Client: How does a binder grip a surface crowded with carboxylates? The target is a 4'-phosphopantetheinyl transferase from Bacilli, and I have a 91-residue helical minibinder.

Target sequence: MVEEAIELLKQQTGIATKAEDWGEESVTLGSYEVDPDTIPVGIELPSFVLATMYLYMANQQEFVVYFLEDSFTHQSIAKGLLVDGKLVWSAV

Starting binder: DIIIIIIAAAGSLSRRARILFRFIRRARRYQRFINRARNRERRRRFILAFLFIYRKFREALRQVTAEERRAFREYIERLERLYRRYRRELR

Predicted starting complex, target first:
Amino acid sequence: MVEEAIELLKQQTGIATKAEDWGEESVTLGSYEVDPDTIPVGIELPSFVLATMYLYMANQQEFVVYFLEDSFTHQSIAKGLLVDGKLVWSAV
Amino acid sequence: DIIIIIIAAAGSLSRRARILFRFIRRARRYQRFINRARNRERRRRFILAFLFIYRKFREALRQVTAEERRAFREYIERLERLYRRYRRELR
């Protein structure tokens, strides 16, 4: 949910946002499409994942909050915050 | 589609080609946000994001070989057309 992305961004950066500031998209990805540098180390990915991504662009910085889940079972795999494509926080 | 097949073969792609592909996908994502924007302010914000990502895409494009550029030719051409369109819209 976008509310979790709002809270996560505020926790990690101090930036307060509203739901209307965010773009949202869900996409099914093959495991090979996931950049290993953007997820927690040592995570085993199923062949297909559902990525829900919340995007916020401000001050020439891109913030992405993502939630990965197994595409078939919908079990949570990982979540994280990317700043300009770099992982700054993640959890399993 | 053909891009999914190319991605499946991506185990042989160079690091720089993988970086290029990621920027292509990021740019396409902003295109979808632009198309879905409900007002001019949101649309403008996502267009600016697309233009920023397009600049990064061009930087990445200069790092790949001619062979790699040929593999992504349709995406490169499509992104260039979108770039020109969105720049005109912002004028």

Consultant: Acidic side chains are well hydrated, so covering them costs energy unless they find new partners. The starting design offers arginines to target Glu25, Asp35 and Glu62, and nonpolar groups to target Leu55 and Met57. All structures and outcomes here are computed, with no experiment behind them. Each variant mutates the binder and is compared with the parent, the best design so far.

Client: What do Arg26→Gln and Phe33→Leu do, both in helix 2?

Consultant: Predicted affinity rises sharply, and this becomes the parent. Gln26 replaces a salt bridge to target Glu62 with a hydrogen bond and packing. Leu33 keeps the phenylalanine's contact with target Gly23 and Glu25 but leaves Glu24 and Leu55. Smaller side chains may let the helix settle better, though neither mutation can take the credit alone.

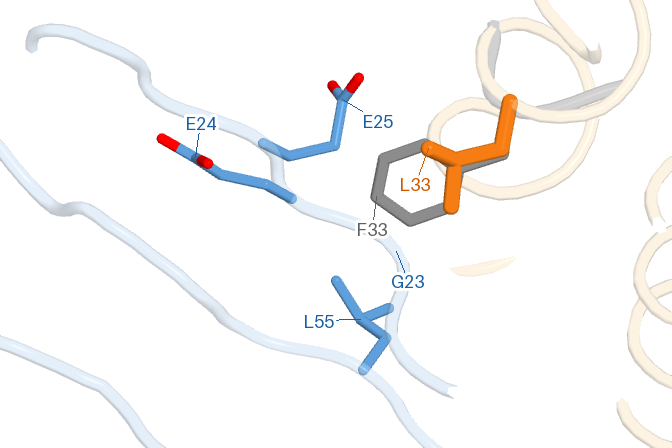
Phe33→Leu beside target Gly23, Glu24, Glu25 and Leu55, with the old side chain gray, the new one orange and target residues blue. Dashes in these pictures mark polar contacts in a single prediction; the text counts only contacts that most of the models share.

Client: And Ile4→Leu with Ala8→Ser, in helix 1?

Consultant: Predicted affinity holds about level, so the parent stays. Position 4 has no lasting target contact either way. Ser8 gives up the alanine's packing against target Tyr32, which suggests that contact is worth little.

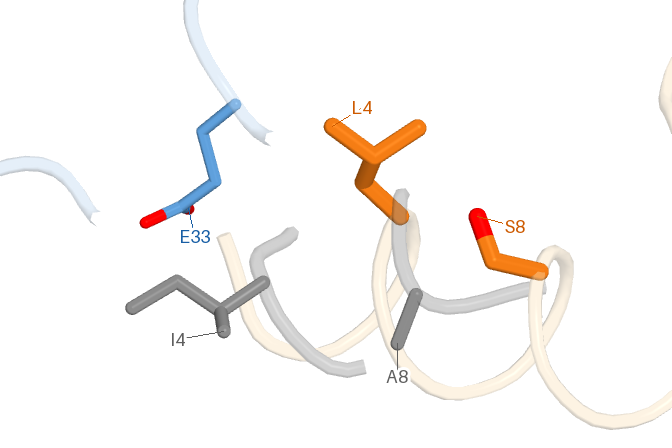
Ala8→Ser and Ile4→Leu near target Glu33, with the old binder laid onto the new pose.

Client: What about Ile4→Leu with Ala49→Val?

Consultant: Predicted affinity falls steeply, and no reliable binding arrangement emerges. Ala49, in helix 3, rests against target Met57 in the parent. Since Leu4 is tolerated in the previous variant, suspicion falls on valine, whose branch may crowd the methionine.

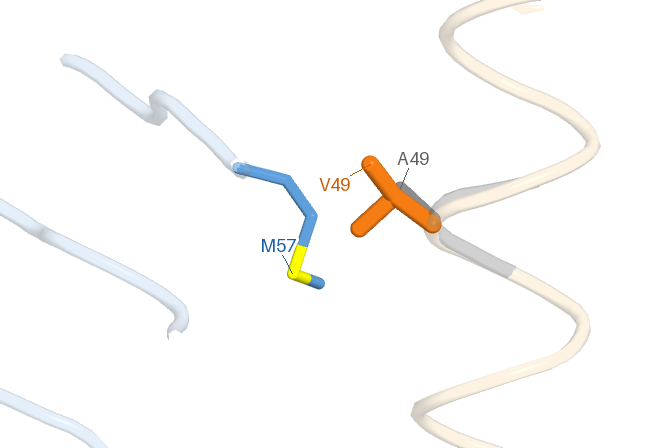
Ala49→Val near target Met57, laid onto the parent's pose.

Client: Suppose helix 3 takes Arg42→Val, Arg45→Lys and Ala49→Thr.

Consultant: There is a large fall in predicted affinity, with no dependable pose. Both parent arginines hydrogen-bond to the backbone of target Glu20. Valine's side chain cannot do that, lysine is shorter than arginine, and threonine puts a branch beside target Met57. Any of these could be responsible.

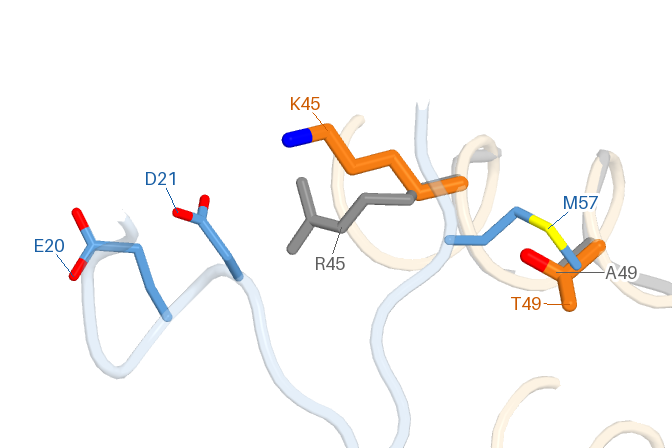
Arg45→Lys and Ala49→Thr near target Glu20, Asp21 and Met57, laid onto the parent's pose.

Client: How do Arg36→Leu and Phe46→Trp fare?

Consultant: Predicted affinity falls a long way, and the binder's placement becomes uncertain. Leucine cannot reproduce Arg36's salt bridge to target Glu25 or its hydrogen bond to the Glu24 backbone. Phe46 lies on target Gly23, where the lack of a side chain allows a close approach, and tryptophan may be too broad there.

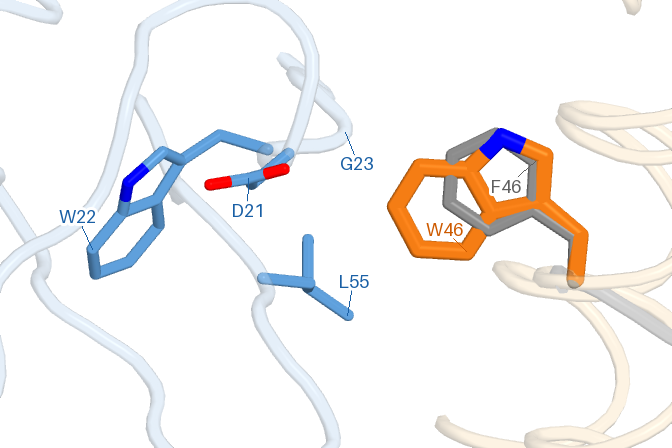
Phe46→Trp near target Asp21, Trp22, Gly23 and Leu55, laid onto the parent's pose.

Client: Arg29→Glu together with Ala49→Met?

Consultant: Predicted affinity falls heavily, leaving no trustworthy pose. Arg29 lies along target Glu25 and Met53, so glutamate would bring one negative charge up to another. Methionine also adds bulk where Ala49 meets target Met57, and the two effects cannot be separated.

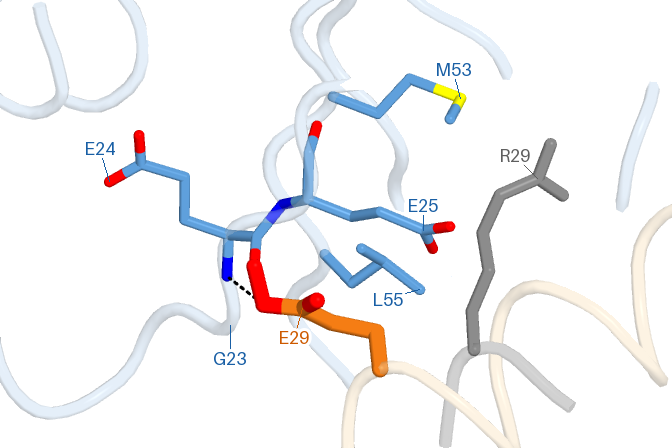
Arg29→Glu beside target Glu24, Glu25, Met53 and Leu55.

Client: What happens with Ala8→Arg, Arg15→Asn and Arg42→Glu?

Consultant: The fall in predicted affinity is large, and the complex is poorly defined. Asn15 cannot keep the salt bridge to target Asp37, and Glu42 cannot donate arginine's hydrogen bond to the target Glu20 backbone. Arg8 also puts a long chain where alanine touches target Tyr32. Losing positive charge against acidic patches is a plausible cause.

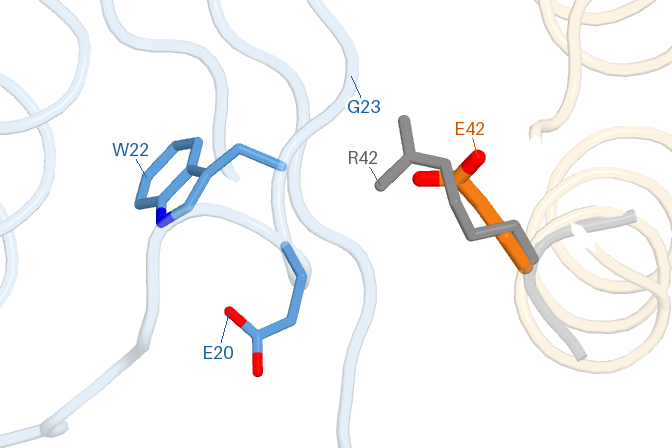
Arg42→Glu near target Glu20, Trp22 and Gly23, laid onto the parent's pose.

Client: And Arg22→Val with Arg45→Tyr?

Consultant: Predicted affinity falls far below the parent's, without a convincing pose. Valine removes Arg22's salt bridge to target Asp35 and has little reach. Tyrosine can donate a hydrogen bond, but its rigid ring may not follow Arg45's path to the target Glu20 backbone.

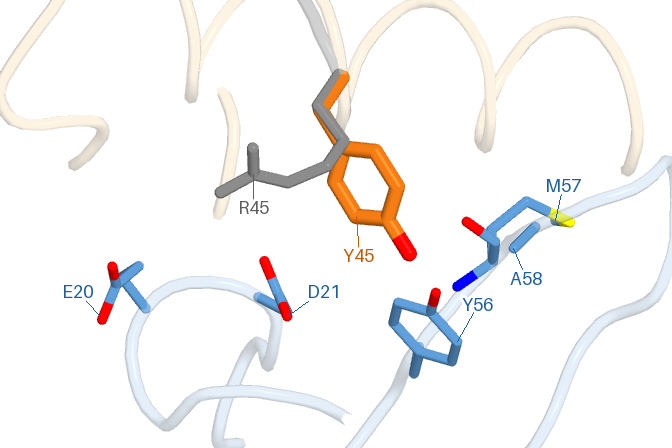
Arg45→Tyr near target Glu20, Asp21, Tyr56 and Met57, laid onto the parent's pose.

Client: What does Ala49→Phe do alone?

Consultant: Predicted affinity falls sharply, and the binder finds no secure placement. This time position 49 alone is responsible. Its methyl group seems to fill the available space against target Met57, so a ring would push helix 3 away. That also fits the variants carrying valine, threonine or methionine there.

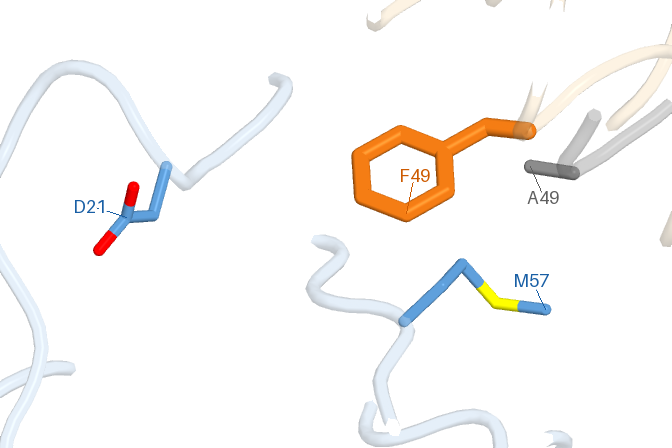
Ala49→Phe beside target Asp21 and Met57.

Client: How about Arg22→Met, Tyr30→Val and Arg42→Gln?

Consultant: They bring a steep fall in predicted affinity and no credible pose. Methionine cannot pair with target Asp35. Valine lacks Tyr30's hydroxyl for target Glu62 and its ring for covering Leu55. Glutamine may be too short for Arg42's bond to the target Glu20 backbone. Their separate costs are unknown.

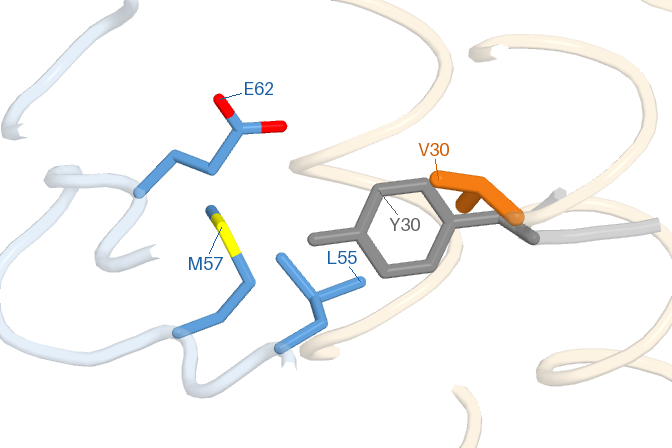
Tyr30→Val beside target Leu55, Met57 and Glu62.

Client: Arg29→Phe and Leu33→Thr?

Consultant: Predicted affinity falls greatly, with the docking left unresolved. In the parent, both residues touch target Glu25, while Arg29 also meets Met53 and Leu33 meets Gly23. A rigid, uncharged ring may suit that acid poorly, and threonine offers less packing surface and favors helices less than leucine.

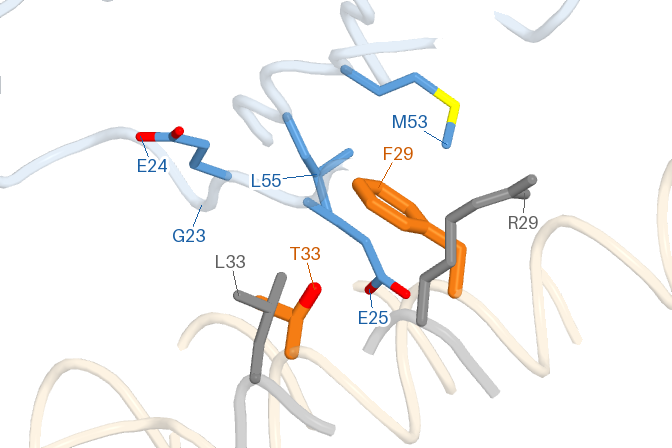
Arg29→Phe and Leu33→Thr beside target Gly23, Glu25, Met53 and Leu55.

Client: What of Arg29→Met with Phe52→Leu?

Consultant: Predicted affinity falls, though less drastically, and the parent is kept. Met29 still touches target Glu25 and Met53, Leu52 still touches target Met57 and Gln60, and binder Lys56 gains a salt bridge to target Asp84. The contacts do not explain the fall, although losing positive charge beside Glu25 may contribute.

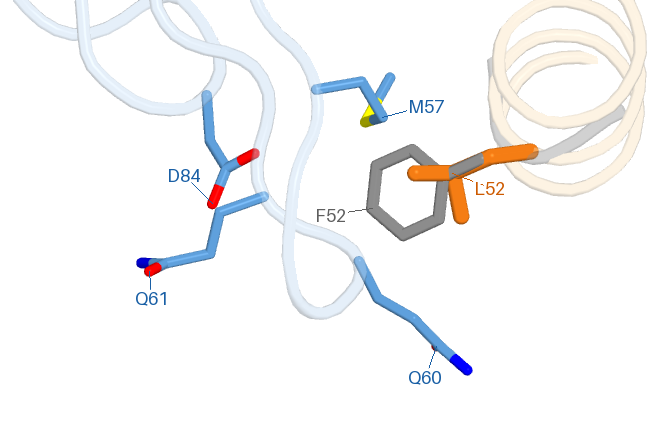
Phe52→Leu beside target Met57, Gln60, Gln61 and Asp84.

Client: What does Arg22→Tyr do by itself?

Consultant: Predicted affinity rises, making this the new parent. Position 22 gives up its salt bridge to target Asp35, hydrogen-bonds to Glu62 and packs against Leu82 and Gly85. Binder Arg18 takes over Asp35, while binder Tyr30 lets go of Glu62. Tyrosine seems to suit this spot because its ring covers nonpolar surface while its hydroxyl reaches an acid, which valine and methionine cannot do.

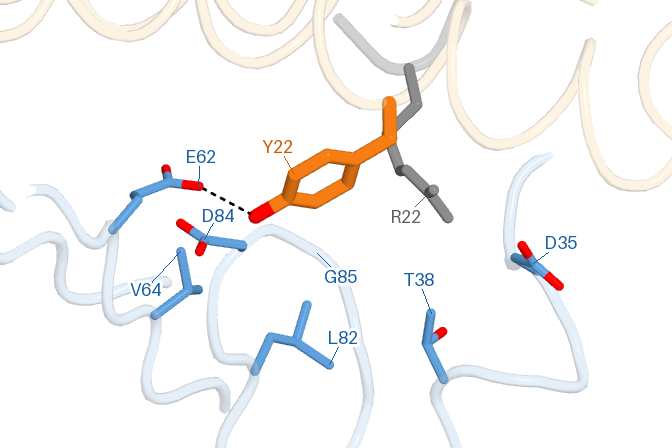
Arg22→Tyr beside target Asp35, Glu62, Leu82 and Gly85.

Client: And Gly11→Arg, Ile19→Arg and Phe52→Arg together?

Consultant: Predicted affinity rises, and all three are carried forward. Arg19 makes a hydrogen bond to the target Asp84 backbone, where isoleucine has no steady contact, although it sits near the like charge of target Lys86. Arg52 keeps the packing on target Met57 and trades contact with Gln60 and Gln61 for a hydrogen bond to the Asn59 backbone. Position 11, in a loop, holds no contact before or after. The backbone bonds or the added positive charge may explain the gain, but no mutation is isolated.

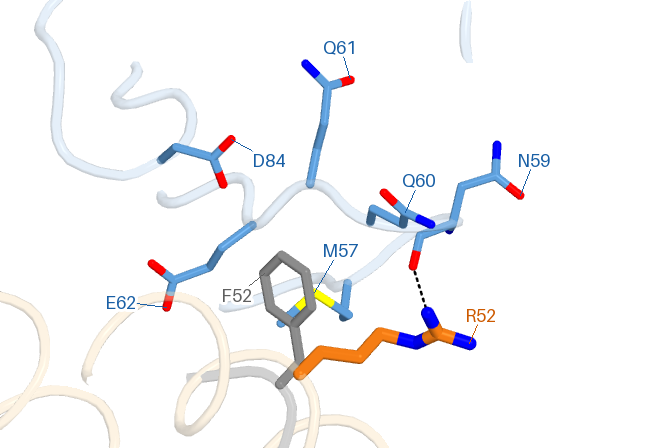
Phe52→Arg beside target Met57, Asn59, Gln60 and Gln61.

Client: What about Tyr30→Arg?

Consultant: Predicted affinity is essentially unchanged, so Tyr30 stays. Arginine keeps the packing on target Leu55 and adds a salt bridge to Glu62, but the binder shifts. Binder Arg25 gains target Glu33, while Arg18 loses target Asp35 and Asp37, and Arg19 loses the Asp84 backbone. Gains and losses appear to cancel.

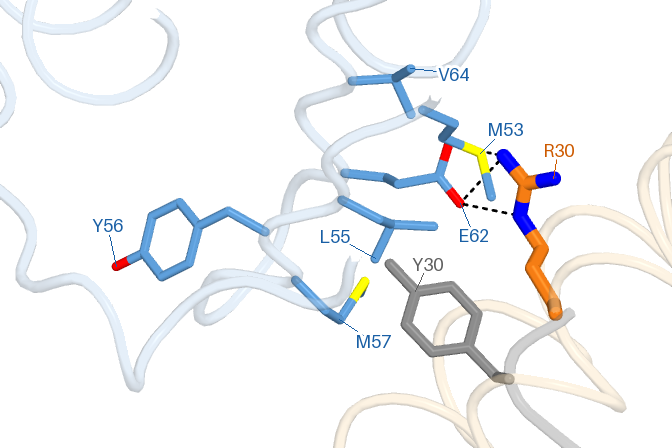
Tyr30→Arg beside target Met53, Leu55, Met57 and Glu62.

Client: Ile6→Ser, in helix 1?

Consultant: Predicted affinity falls severely, and no clear pose remains. Ile6 has no persistent contact with the target, so the interface offers no explanation. A small polar residue here may weaken the binder's own packing.

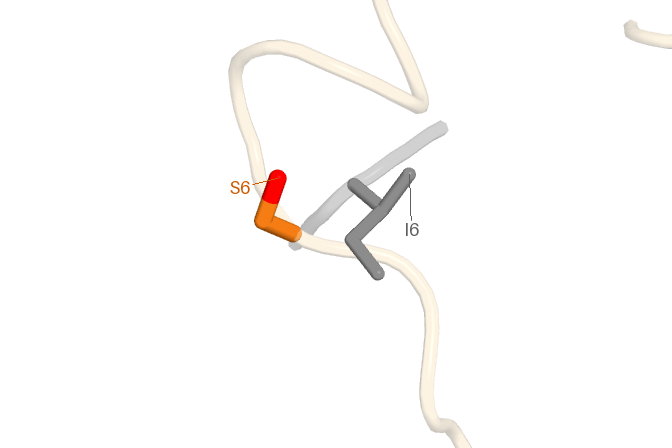
Ile6→Ser laid onto the parent's pose, with no target residue close enough to draw.

Client: How do Ile5→Met and Tyr22→Leu compare with the parent?

Consultant: They give a large fall in predicted affinity and an unreliable pose. Leucine lacks the hydroxyl for target Glu62 and the flat ring that lies against Leu82 and Gly85. That is the likelier cause, but Ile5, despite having no steady target contact, could matter to the fold.

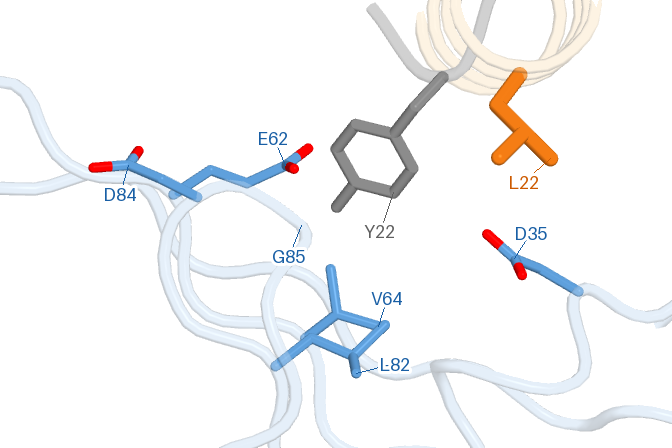
Tyr22→Leu beside target Glu62, Val64, Leu82 and Gly85.

Client: And Phe23→Leu with Arg45→Gln?

Consultant: Predicted affinity falls, so neither is kept. Leu23 loses the phenylalanine's contact with target Asp84, and binder Tyr22 and Lys56 lose packing on target Leu82 and Asp84, respectively. Gln45 still bonds to the target Glu20 backbone and adds that of Asp21. The loosened packing looks more responsible, though position 45 also loses its charge.

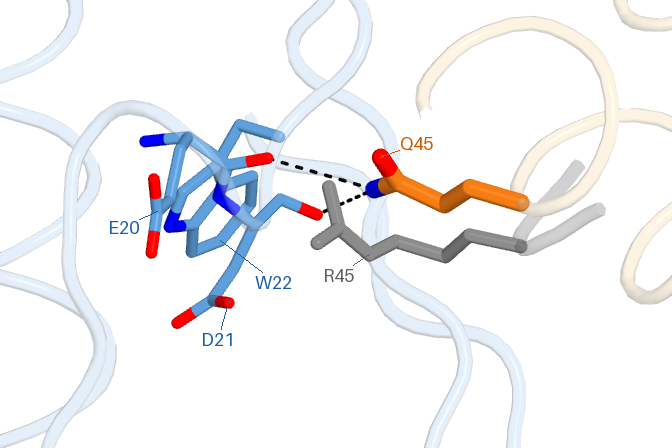
Arg45→Gln beside target Glu20, Asp21 and Trp22.

Client: What do Arg15→Leu, Arg32→Lys and Arg42→Phe do?

Consultant: Predicted affinity falls sharply. The binder shifts, and none of the new side chains holds a target contact. Gone are the salt bridges from position 15 to target Asp37 and from 32 to target Glu25, along with the bonds from 42 to the target Glu20 and Trp22 backbone. Binder Arg29 also loses its salt bridge to Glu25. These arginines probably help hold the binder in place together.

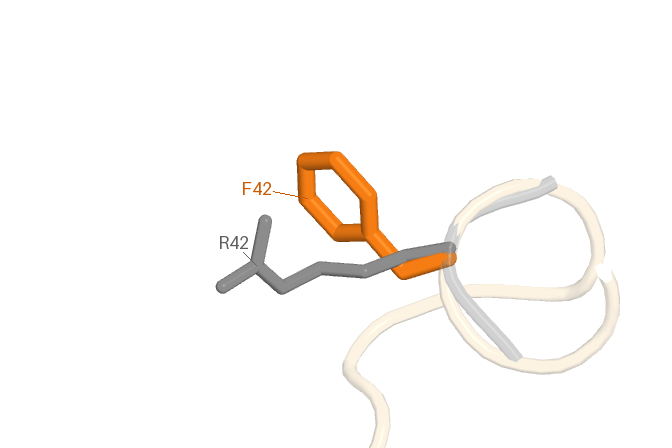
Arg42→Phe with the old binder laid onto the new pose and no target residue close enough to draw.

Client: Which design comes out best overall?

Consultant: The one carrying Gly11→Arg, Ile19→Arg, Arg22→Tyr, Arg26→Gln, Phe33→Leu and Phe52→Arg. Its predicted affinity is far above that of the start, and its interface is modelled with confidence.

Final binder: DIIIIIIAAARSLSRRARRLFYFIRQARRYQRLINRARNRERRRRFILAFLRIYRKFREALRQVTAEERRAFREYIERLERLYRRYRRELR

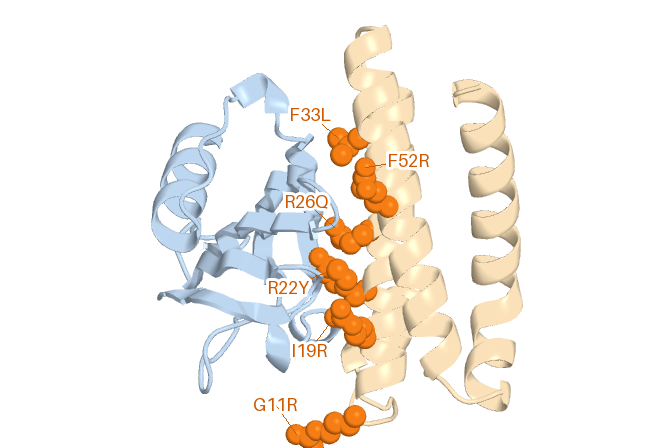
The whole final complex, with the target pale blue, the binder pale orange and the side chains that differ from the start as orange spheres.

Client: So what does this target want from a binder?

Consultant: The predictions favor arginines spread along helices 2 and 3. Those at binder positions 15 and 18 meet the target's Asp35 and Asp37 patch, those at 29, 32 and 36 meet Glu25, and those at 19, 42, 45 and 52 bond to target backbone. Most change only in groups, so their individual worth is uncertain.

Around target Glu62, the predictions favor neutral hydrogen bonders that also pack: Tyr22, which is supported on its own, and Gln26. Binder Leu33 and Phe46 cover target Gly23, Phe23 and Lys56 lie against target Asp84, and either tyrosine or arginine at 30 covers target Leu55. Position 49 is best kept as alanine against target Met57.

The predictions argue against bulk at 49, aliphatic residues at 22, acids facing the target's acids, and stripping away the arginines. They also favor keeping Ile6, which matters even without a steady target contact.